Q: A glycine at the very end of the chain carries the sulfur in ThiS, the Bacillaceae sulfur carrier protein that is our target. The binder is an antibody Fv.

Target: MQVKINGEQTEVPDSIQYVSDLTKHLGIDQKTIVVEKNAEILERENHGESVVSAGDSYEIVTFVGGG

Starting design: VH: EVQLVESGGGLVQPGGSLRLSCAASGFTFTLFGMNWVRQAPGKGLEWVGEIEVRPLGYTTHYAESVKGRFTISRDDSKNSLYLQMNSLKTEDTAVYYCAREFQTFPGGGGDPVRDNPWGQGTTVTVSS VL: DIVMTQTPLSLSVTPGQPASISCKSSQSLLDSDGDSLLNWVLQKPGQSPQRLIYEASNRFSGVPDRFSGSGSGTDFTLKISRVEAEDVGVYYCMQTLDLWTFGQGTKLEIK

Modelled complex:
């Protein structure tokens, strides 16, 4: 399925169900991150239950200590 | 596998200009800040500058030695990072590396040995 | 800018002997989580830099356990318990707390 990540269309596996699956696929699930899903902030405790759908738009910022 | 490949280096006169490119693959480019680092012959590593991701407004920062002369840009649709170098000086002679922002790997990150955030470098020589 | 100072700038070591490299920062490298954002990087002759240690003391996967990092805040040490011929190159400490800054490098040679 296609989702937009930081402004670019990105193909992700159809097996992805939740935002936590998406962040794991992207290799950022072990990090402090801020996720906006469809222009709304998605709190980290909700990543495991928020559904990823084709056409979703994500804005993701990763925080690498101090940087 | 993460790969960064620099190109565009060459011989240029003092006062000239040159544009370097860095092609990225093997990772989601739009998630990472990108950096330029250089190494003059026989010298150590020197940070040149950075560009942040789109959600942070593509903000750039530069080392004092290059401010006003160098401009960093990125094209996320082409997975590419650029360094525009103007008003070049002989002291800008170096191998230029592009480097991805480090990701933390405490106890379970990806494959740090294979996830090297450095390219192979491209050589810029500024000489009369 | 955070200034990074390495000592010594050059080491000549007999194979099998230990080596130790000091790195000092002009400011604390502690982040809000209490981690020191100091990395150690090795550049072997003719190669690009490669990562060894992150957050002062954690080895990257595939880095031999004879390499160890220690320290916190402003004072850091990289130790090689038994130097091997393949360890030759220049070792850099670098901070990533506020932009990037490198130490001067320490050239390790086998004598």
């Amino acid at each position: 399925m296609q989702v937009k990540i930081n402004g670019e269309q990105t193909e992700v596996p159809d097996s992805i169900q939740y935002v936590s699956d998406l962040t794991k696929h992207l290799g950022i699930d072990q990090k402090t991150i801020v996720v906006e899903k469809n222009a709304e902030i998605l709190e980290r405790e909700n990543h495991g239950e928020s559904v990823v759908s084709a056409g979703d738009s994500y804005e993701i910022v990763t925080f690498v200590g101090g940087g | 596998e993460v790969q960064l490949v620099e190109s565009g280096g060459g011989l240029v006169q003092p006062g000239g200009s040159l544009r370097l490119s860095c092609a990225a693959s093997g990772f989601t480019f739009t998630l990472f800040g990108m950096n330029w680092v250089r190494q003059a012959p026989g010298k150590g590593l020197e940070w040149v500058g950075e560009i942040e991701v789109r959600p942070l407004g593509y903000t750039t920062h530069y080392a004092e030695s290059v401010k006003g002369r160098f401009t960093i840009s990125r094209d996320d649709s082409k997975n590419s990072l650029y360094l525009q170098m103007n008003s070049l000086k002989t002291e800008d002679t170096a191998v230029y590396y592009c480097a991805r922002e480090f990701q933390t790997f405490p106890g379970g990150g990806g494959d740090p040995v294979r996830d090297n955030p450095w390219g192979q470098g491209t050589t810029v020589t500024v000489s009369s | 800018d955070i200034v990074m100072t390495q000592t010594p700038l050059s080491l000549s070591v007999t194979p099998g002997q230990p080596a130790s490299i000091s790195c000092k920062s002009s400011q604390s490298l502690l982040d809000s989580d209490g981690d020191s954002l100091l990395n150690w990087v090795l550049q072997k002759p003719g190669q690009s830099p490669q990562r060894l240690i992150y957050e002062a003391s954690n080895r990257f996967s595939g880095v031999p356990d004879r390499f160890s990092g220690s320290g916190s805040g402003t004072d850091f040490t990289l130790k090689i318990s038994r130097v091997e011929a393949e360890d030759v190159g220049v070792y850099y400490c670098m901070q990533t707390l506020d932009l990037w800054t490198f130490g001067q490098g320490t050239k390790l040679e086998i004598k």

How should I read the results?

A: Structures and outcomes alike are computed, with nothing measured in a lab. HC and LC mark the antibody's heavy and light chains, and untagged residues belong to ThiS. Numbering is sequential along each chain, not an antibody scheme. Each round builds on the best design so far.

Q: HC Arg54 touches Gly7 and forms a salt bridge with Glu59, while HC Glu101 rests on Val64. Does HC R54Q/E101W improve, impair or maintain binding?

A: It likely impairs predicted binding, so the starting design stays. The variant has no reliable placement on ThiS, leaving no contacts to show which change is responsible.

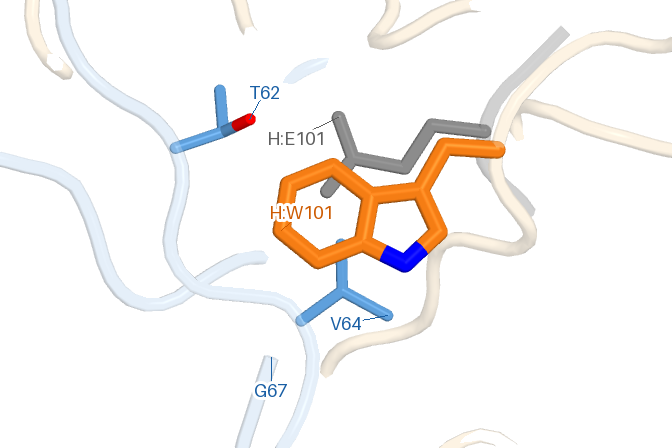
HC E101W overlaid on the earlier pose, with the old side chain gray, the new one orange, and target Thr62, Val64 and Gly67 blue. The close-ups each come from a single predicted structure, whose polar contacts are dashed; the text goes by what most predictions agree on, which may be fewer bonds.

Q: HC Leu31, in CDR-H1, sits against Ile5, Leu26 and Ile60. Is HC L31V a gain, a loss or neutral?

A: A large predicted gain, and it is carried forward. Valine only grazes Ile5, Asn6, Leu26, Ile28 and Thr62, but neighboring HC Phe32 now meets Ile28. The shorter side chain probably lets the loop settle onto this hydrophobic patch.

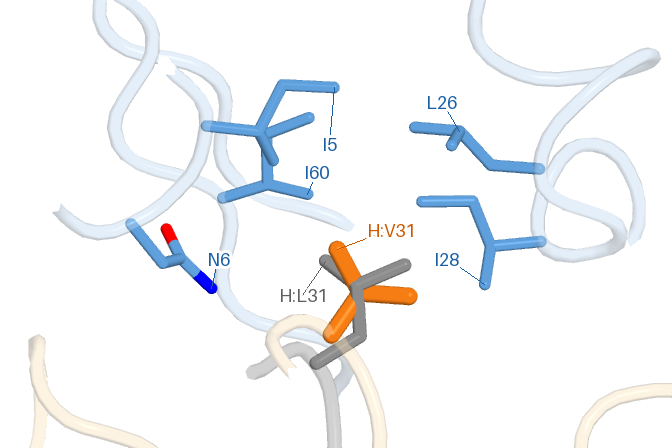
HC L31V with target Ile5, Asn6, Leu26, Ile28 and Ile60.

Q: HC Gly110 has no lasting target contact, and LC Glu55 forms a salt bridge with Lys31. What is the impact of HC G110L/LC E55D?

A: Negligible, by prediction, and neither is kept. Aspartate preserves the bridge and leucine finds no partner, which may be why. Elsewhere, HC Phe105 reaches Gly27 and HC Arg54 leaves Gly7.

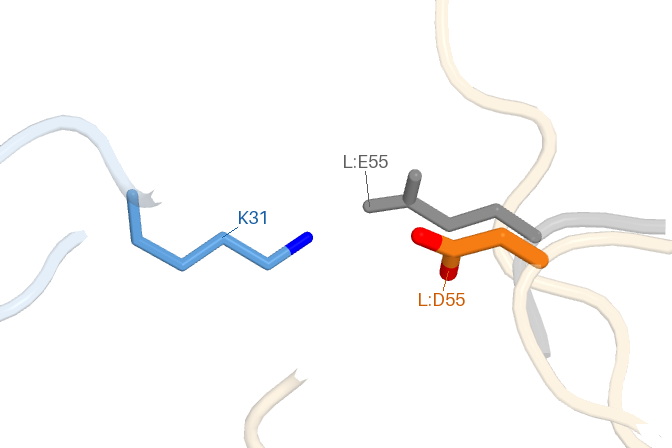
LC E55D beside target Lys31.

Q: HC Pro55 in CDR-H2 lies against Asn6, Glu59 and Val61, and HC Pro106 in CDR-H3 against Gln30. Is HC P55Y/P106Q a weaker or stronger partner?

A: Much weaker, the prediction suggests, so it is dropped. No dependable pose emerges. Proline restricts the backbone, so either loop may have lost a useful shape.

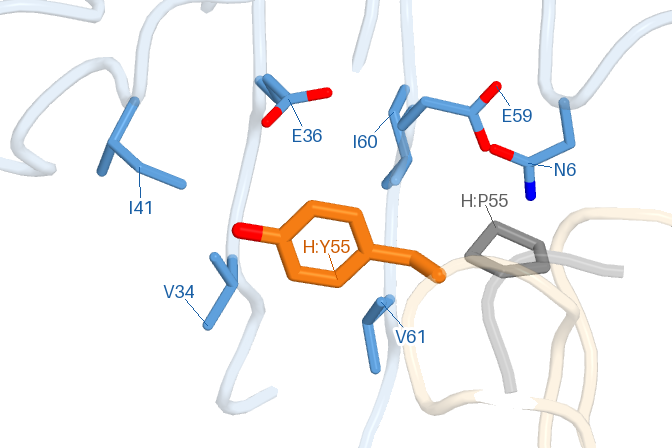
HC P55Y with target residues including Asn6, Glu59 and Val61.

Q: HC Phe32 leans on Ile28. Would you expect HC F32Y to improve, impair or maintain binding?

A: It is expected to impair binding severely, so phenylalanine stays. The complex cannot be placed with confidence. Only a hydroxyl is added, which suggests that this hydrophobic spot lacks the room or a hydrogen-bond partner for it.

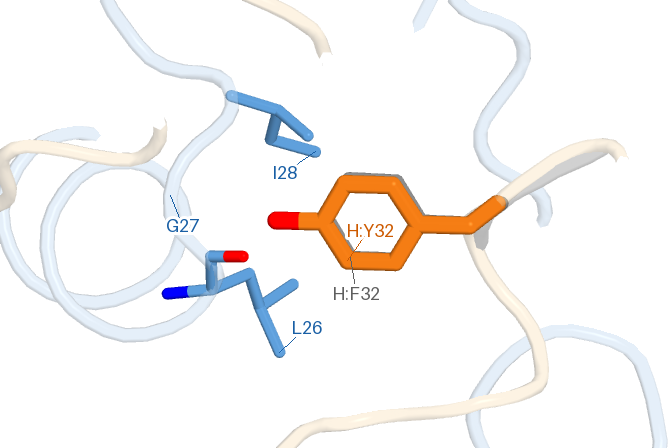
HC F32Y overlaid on the earlier pose, with target Leu26, Gly27 and Ile28.

Q: HC P106Y alone replaces the proline that touches Gln30. Gain, loss or neutral?

A: A large computed loss, and it is set aside. There is no trustworthy pose to inspect, but CDR-H3 plausibly needs proline's rigidity or compactness here.

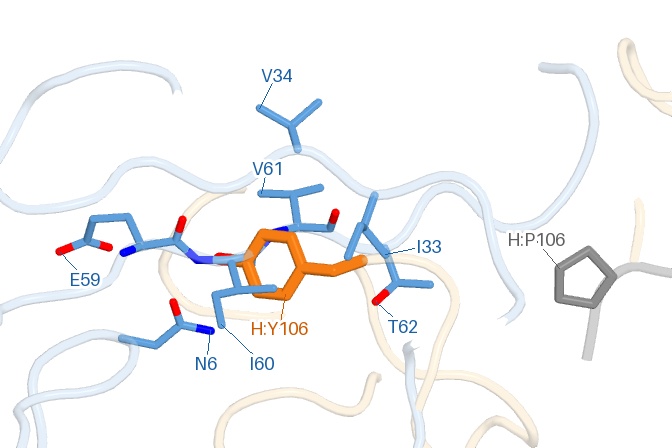
HC P106Y overlaid on the earlier pose, with target residues including Ile33, Val34 and Ile60.

Q: HC Thr104 brushes Gly27, Gln30 and Lys31, and LC Asp33 hydrogen-bonds to Thr32. How would you describe the effect of HC T104R/LC D33N?

A: Strongly negative, as modelled, so neither is kept. Arginine lies against Gln30 and asparagine retains the Thr32 bond, but the pose shifts and LC Asp31 loses Gly65. Adding positive charge and removing negative charge near Lys31 could both be unfavorable.

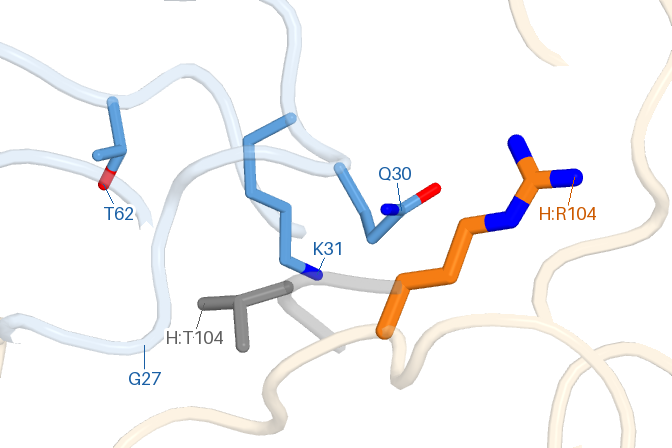
HC T104R with target Gly27, Gln30, Lys31 and Thr62.

Q: In CDR-H3, HC Pro106 touches Gln30, whereas HC Arg114 has no regular partner on ThiS. Is HC P106V/R114L weaker or stronger?

A: Far weaker in the prediction, and it is discarded. No convincing pose appears. That fits a need for proline, though losing the arginine could also disturb the loop.

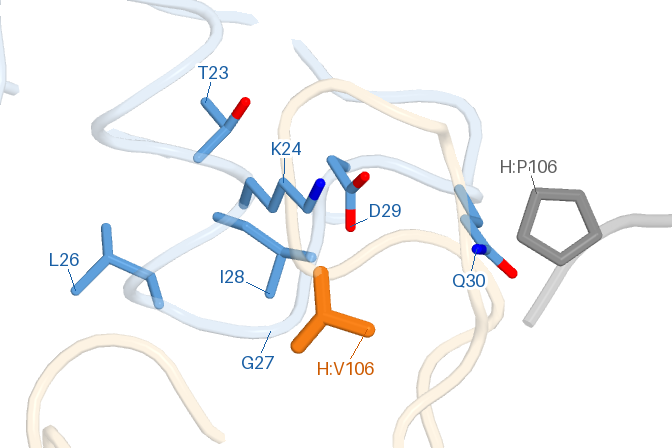
HC P106V overlaid on the earlier pose, with target residues including Lys24, Asp29 and Gln30.

Q: HC Arg54 currently touches Asn6 and Gly7, bonds to the Asn6 backbone and pairs with Glu59, while HC Pro106 still meets Gln30. What is your estimate for HC R54H/P106Y?

A: Predicted binding is badly impaired, and the best design so far stands. The pose is again uncertain. HC P106Y does similar damage alone, so this says little about histidine.

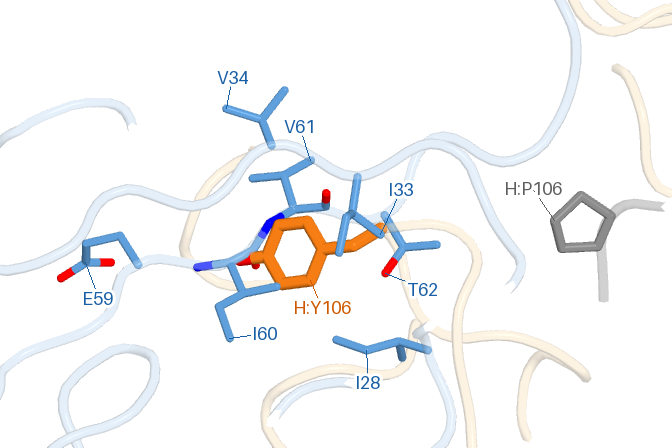
HC P106Y overlaid on the earlier pose, with target residues including Ile28, Ile33 and Val61.

Q: HC Phe105 skims Gly27 and Gln30, and LC Asp33, in CDR-L1, bonds to Thr32. How would you label HC F105G/LC D33Y?

A: A predicted gain, and both changes carry forward. Tyrosine keeps the Thr32 bond, lies against Lys31 and hydrogen-bonds to its backbone. Glycine just brushes Asp29, and HC Val31 settles on Ile28. An aromatic ring may suit lysine's long hydrocarbon stem, but removing bulk from CDR-H3 could contribute too.

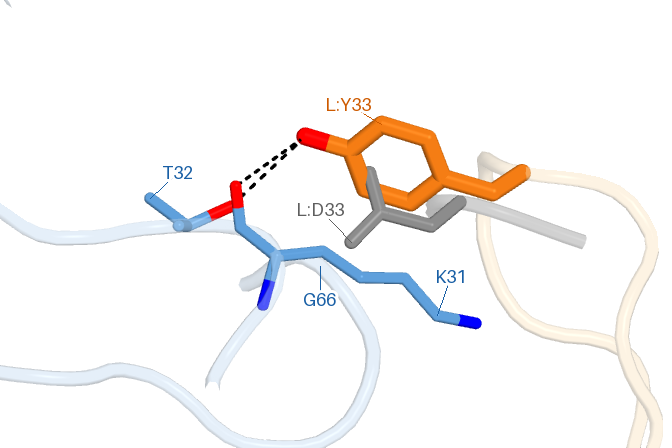
LC D33Y with target Lys31, Thr32 and Gly66.

Q: HC Thr28 touches Leu26, HC Gly109 makes no consistent contact, and LC Leu97 in CDR-L3 grazes Val64 and Gly65. What impact does HC T28Y/HC G109V/LC L97Y have?

A: Most likely positive, by prediction, and all three are kept. HC Tyr28 spans Thr10, His25 and Leu26, hydrogen-bonding to His25, which HC Val109 lightly touches. LC Tyr97 rests on Gly66, and their backbones hydrogen-bond. HC Leu56 gains Phe63 and LC Tyr33 presses on Thr32, while HC Arg54 comes off Asn6. The tyrosines plausibly widen the interface, though no change is isolated.

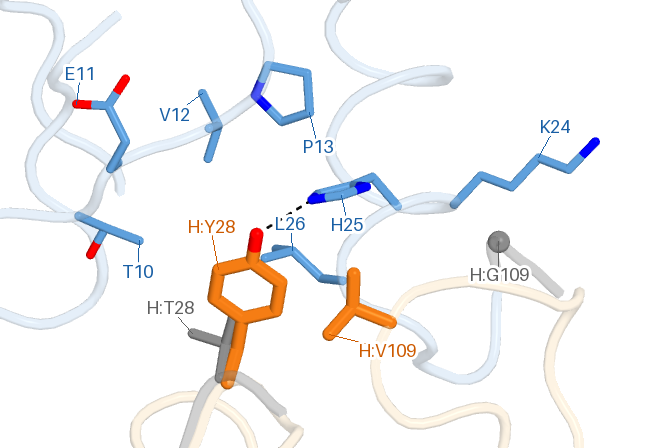
HC T28Y/G109V with target residues including Thr10, His25 and Leu26.

Q: HC Thr30 bonds to the Ile5 backbone, touches Glu8 and bonds to Asn6 through its own backbone. HC Phe102 and HC Val109 faintly contact Val64 and His25, respectively. Is HC T30V/F102W/V109S weaker or stronger?

A: Apparently neither, as computed, so it is not adopted. HC Val30 trades the Ile5 hydrogen bond for packing and keeps the other contacts, perhaps because valine resembles threonine in shape. Tryptophan still only grazes Val64, and serine holds no contact.

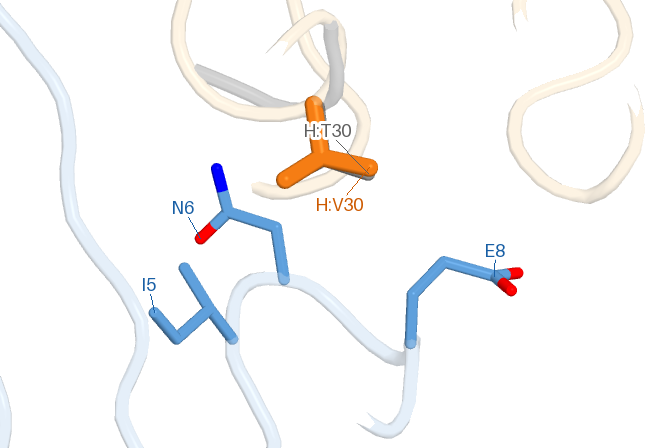
HC T30V with target Ile5, Asn6 and Glu8.

Q: HC Pro55 meets Asn6, Glu59 and Val61, and HC Gly105 brushes Ile28 and Asp29. LC Tyr33 covers Lys31 and Thr32, bonding to the Lys31 backbone. Does HC P55V/HC G105D/LC Y33F improve, impair or maintain binding?

A: It is predicted to impair binding and is dropped. Valine loses Asn6, aspartate meets Gln30, and phenylalanine keeps the packing without the hydrogen bond. HC Phe32 gains Gly27, HC Val53 gains Val61, and HC Arg54 swaps Gly7 for a bond to the Asn6 backbone. The missing hydroxyl or altered loop shapes could be responsible.

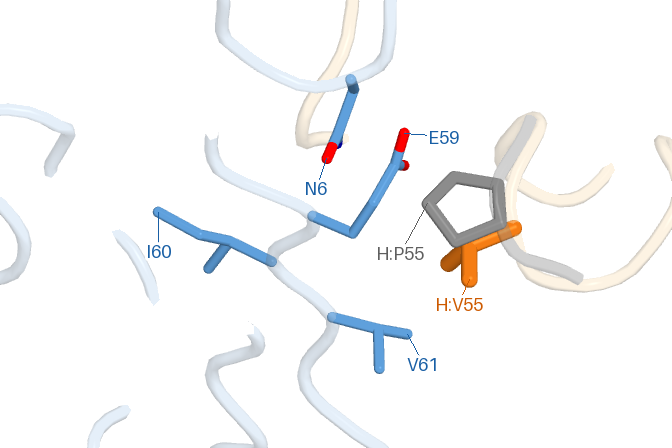
HC P55V with target Asn6, Glu59, Ile60 and Val61.

Q: HC Arg54 touches Gly7 and pairs with Glu59, and LC Tyr97 holds Gly66. Is HC R54F/LC Y97F a gain, a loss or neutral?

A: Neutral in the prediction, so the best design so far stays. LC Phe97 preserves the Gly66 packing and backbone bond, neither of which needs a hydroxyl. HC Phe54 lies on Asn6 and Gly7, which may offset the lost salt bridge.

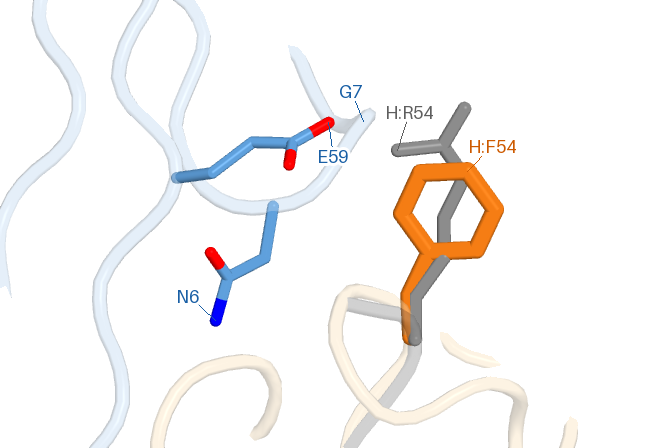
HC R54F with target Asn6, Gly7 and Glu59.

Q: In CDR-H3, HC Phe102 skims Val64, HC Gly108 skims Lys24 and His25, and HC Val109 just reaches His25. What is the impact of HC F102W/G108S/V109W?

A: Negligible for modelled binding, and none is retained. HC Trp102 grazes Val64, HC Trp109 grazes Gly27, and serine has no stable partner. These positions seem too peripheral for extra bulk to matter.

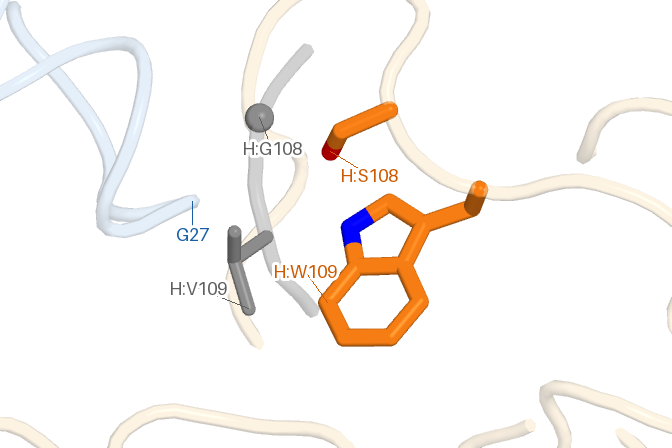
HC G108S/V109W near target Gly27, with the old binder overlaid on the new pose.

Q: HC Val31 sits on Leu26 and Ile28, and HC Thr104 brushes Asp29. Does HC V31L/T104Y make a weaker or stronger partner?

A: Weaker, the prediction suggests, and it is not kept. Leucine adds Ile60, and tyrosine skims Gln30 and Val64. However, HC Phe32 loses Ile28, HC Leu56 loses Phe63, and HC Gln103 loses its bond to the Asp29 backbone. Leucine may prop its neighbors away, consistent with the HC L31V round, though tyrosine could share the blame.

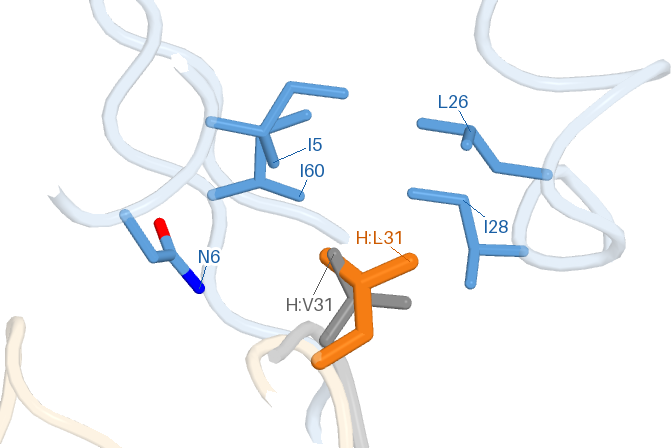
HC V31L with target Ile5, Asn6, Leu26, Ile28 and Ile60.

Q: Which design comes out best overall?

A: The one carrying HC T28Y/L31V/F105G/G109V and LC D33Y/L97Y. It ranks far above the start, with a confidently predicted interface.

Final design: VH: EVQLVESGGGLVQPGGSLRLSCAASGFYFTVFGMNWVRQAPGKGLEWVGEIEVRPLGYTTHYAESVKGRFTISRDDSKNSLYLQMNSLKTEDTAVYYCAREFQTGPGGVGDPVRDNPWGQGTTVTVSS VL: DIVMTQTPLSLSVTPGQPASISCKSSQSLLDSYGDSLLNWVLQKPGQSPQRLIYEASNRFSGVPDRFSGSGSGTDFTLKISRVEAEDVGVYYCMQTYDLWTFGQGTKLEIK

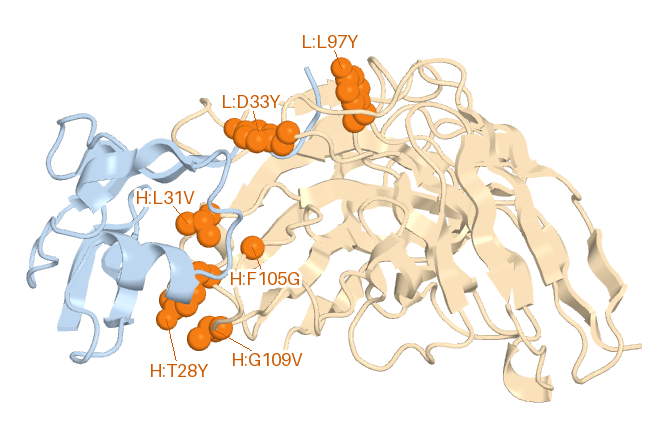
The whole final complex, with ThiS pale blue, the binder pale orange, and side chains that differ from the start as orange spheres.

Q: What does ThiS want from a binder?

A: At Leu26 and Ile28, the predictions favor compact HC Val31 beside HC Phe32, and in CDR-H3 they favor HC Pro106. Single changes support each of these.

On the less direct evidence of combined changes, they favor HC Gly105 and aromatic rings around the site: HC Tyr28 at His25, LC Tyr33 at Lys31, and tyrosine or phenylalanine at LC position 97 against the glycine tail. The modelled interface also surrounds Lys31 with acidic LC Asp31, LC Asp35 and LC Glu55, sets HC Pro55 and HC Leu56 on Val61, and has HC Gln103 bonding to Asp29 and Thr62. The Glu59 salt bridge appears replaceable, and HC positions 30, 102 and 108 to 110 tolerate the changes tried.

The predictions argue against leucine at HC position 31, tyrosine at HC position 32 and replacing HC Pro106. More tentatively, they disfavor replacing HC Pro55 or putting bulky side chains at HC positions 101 and 104.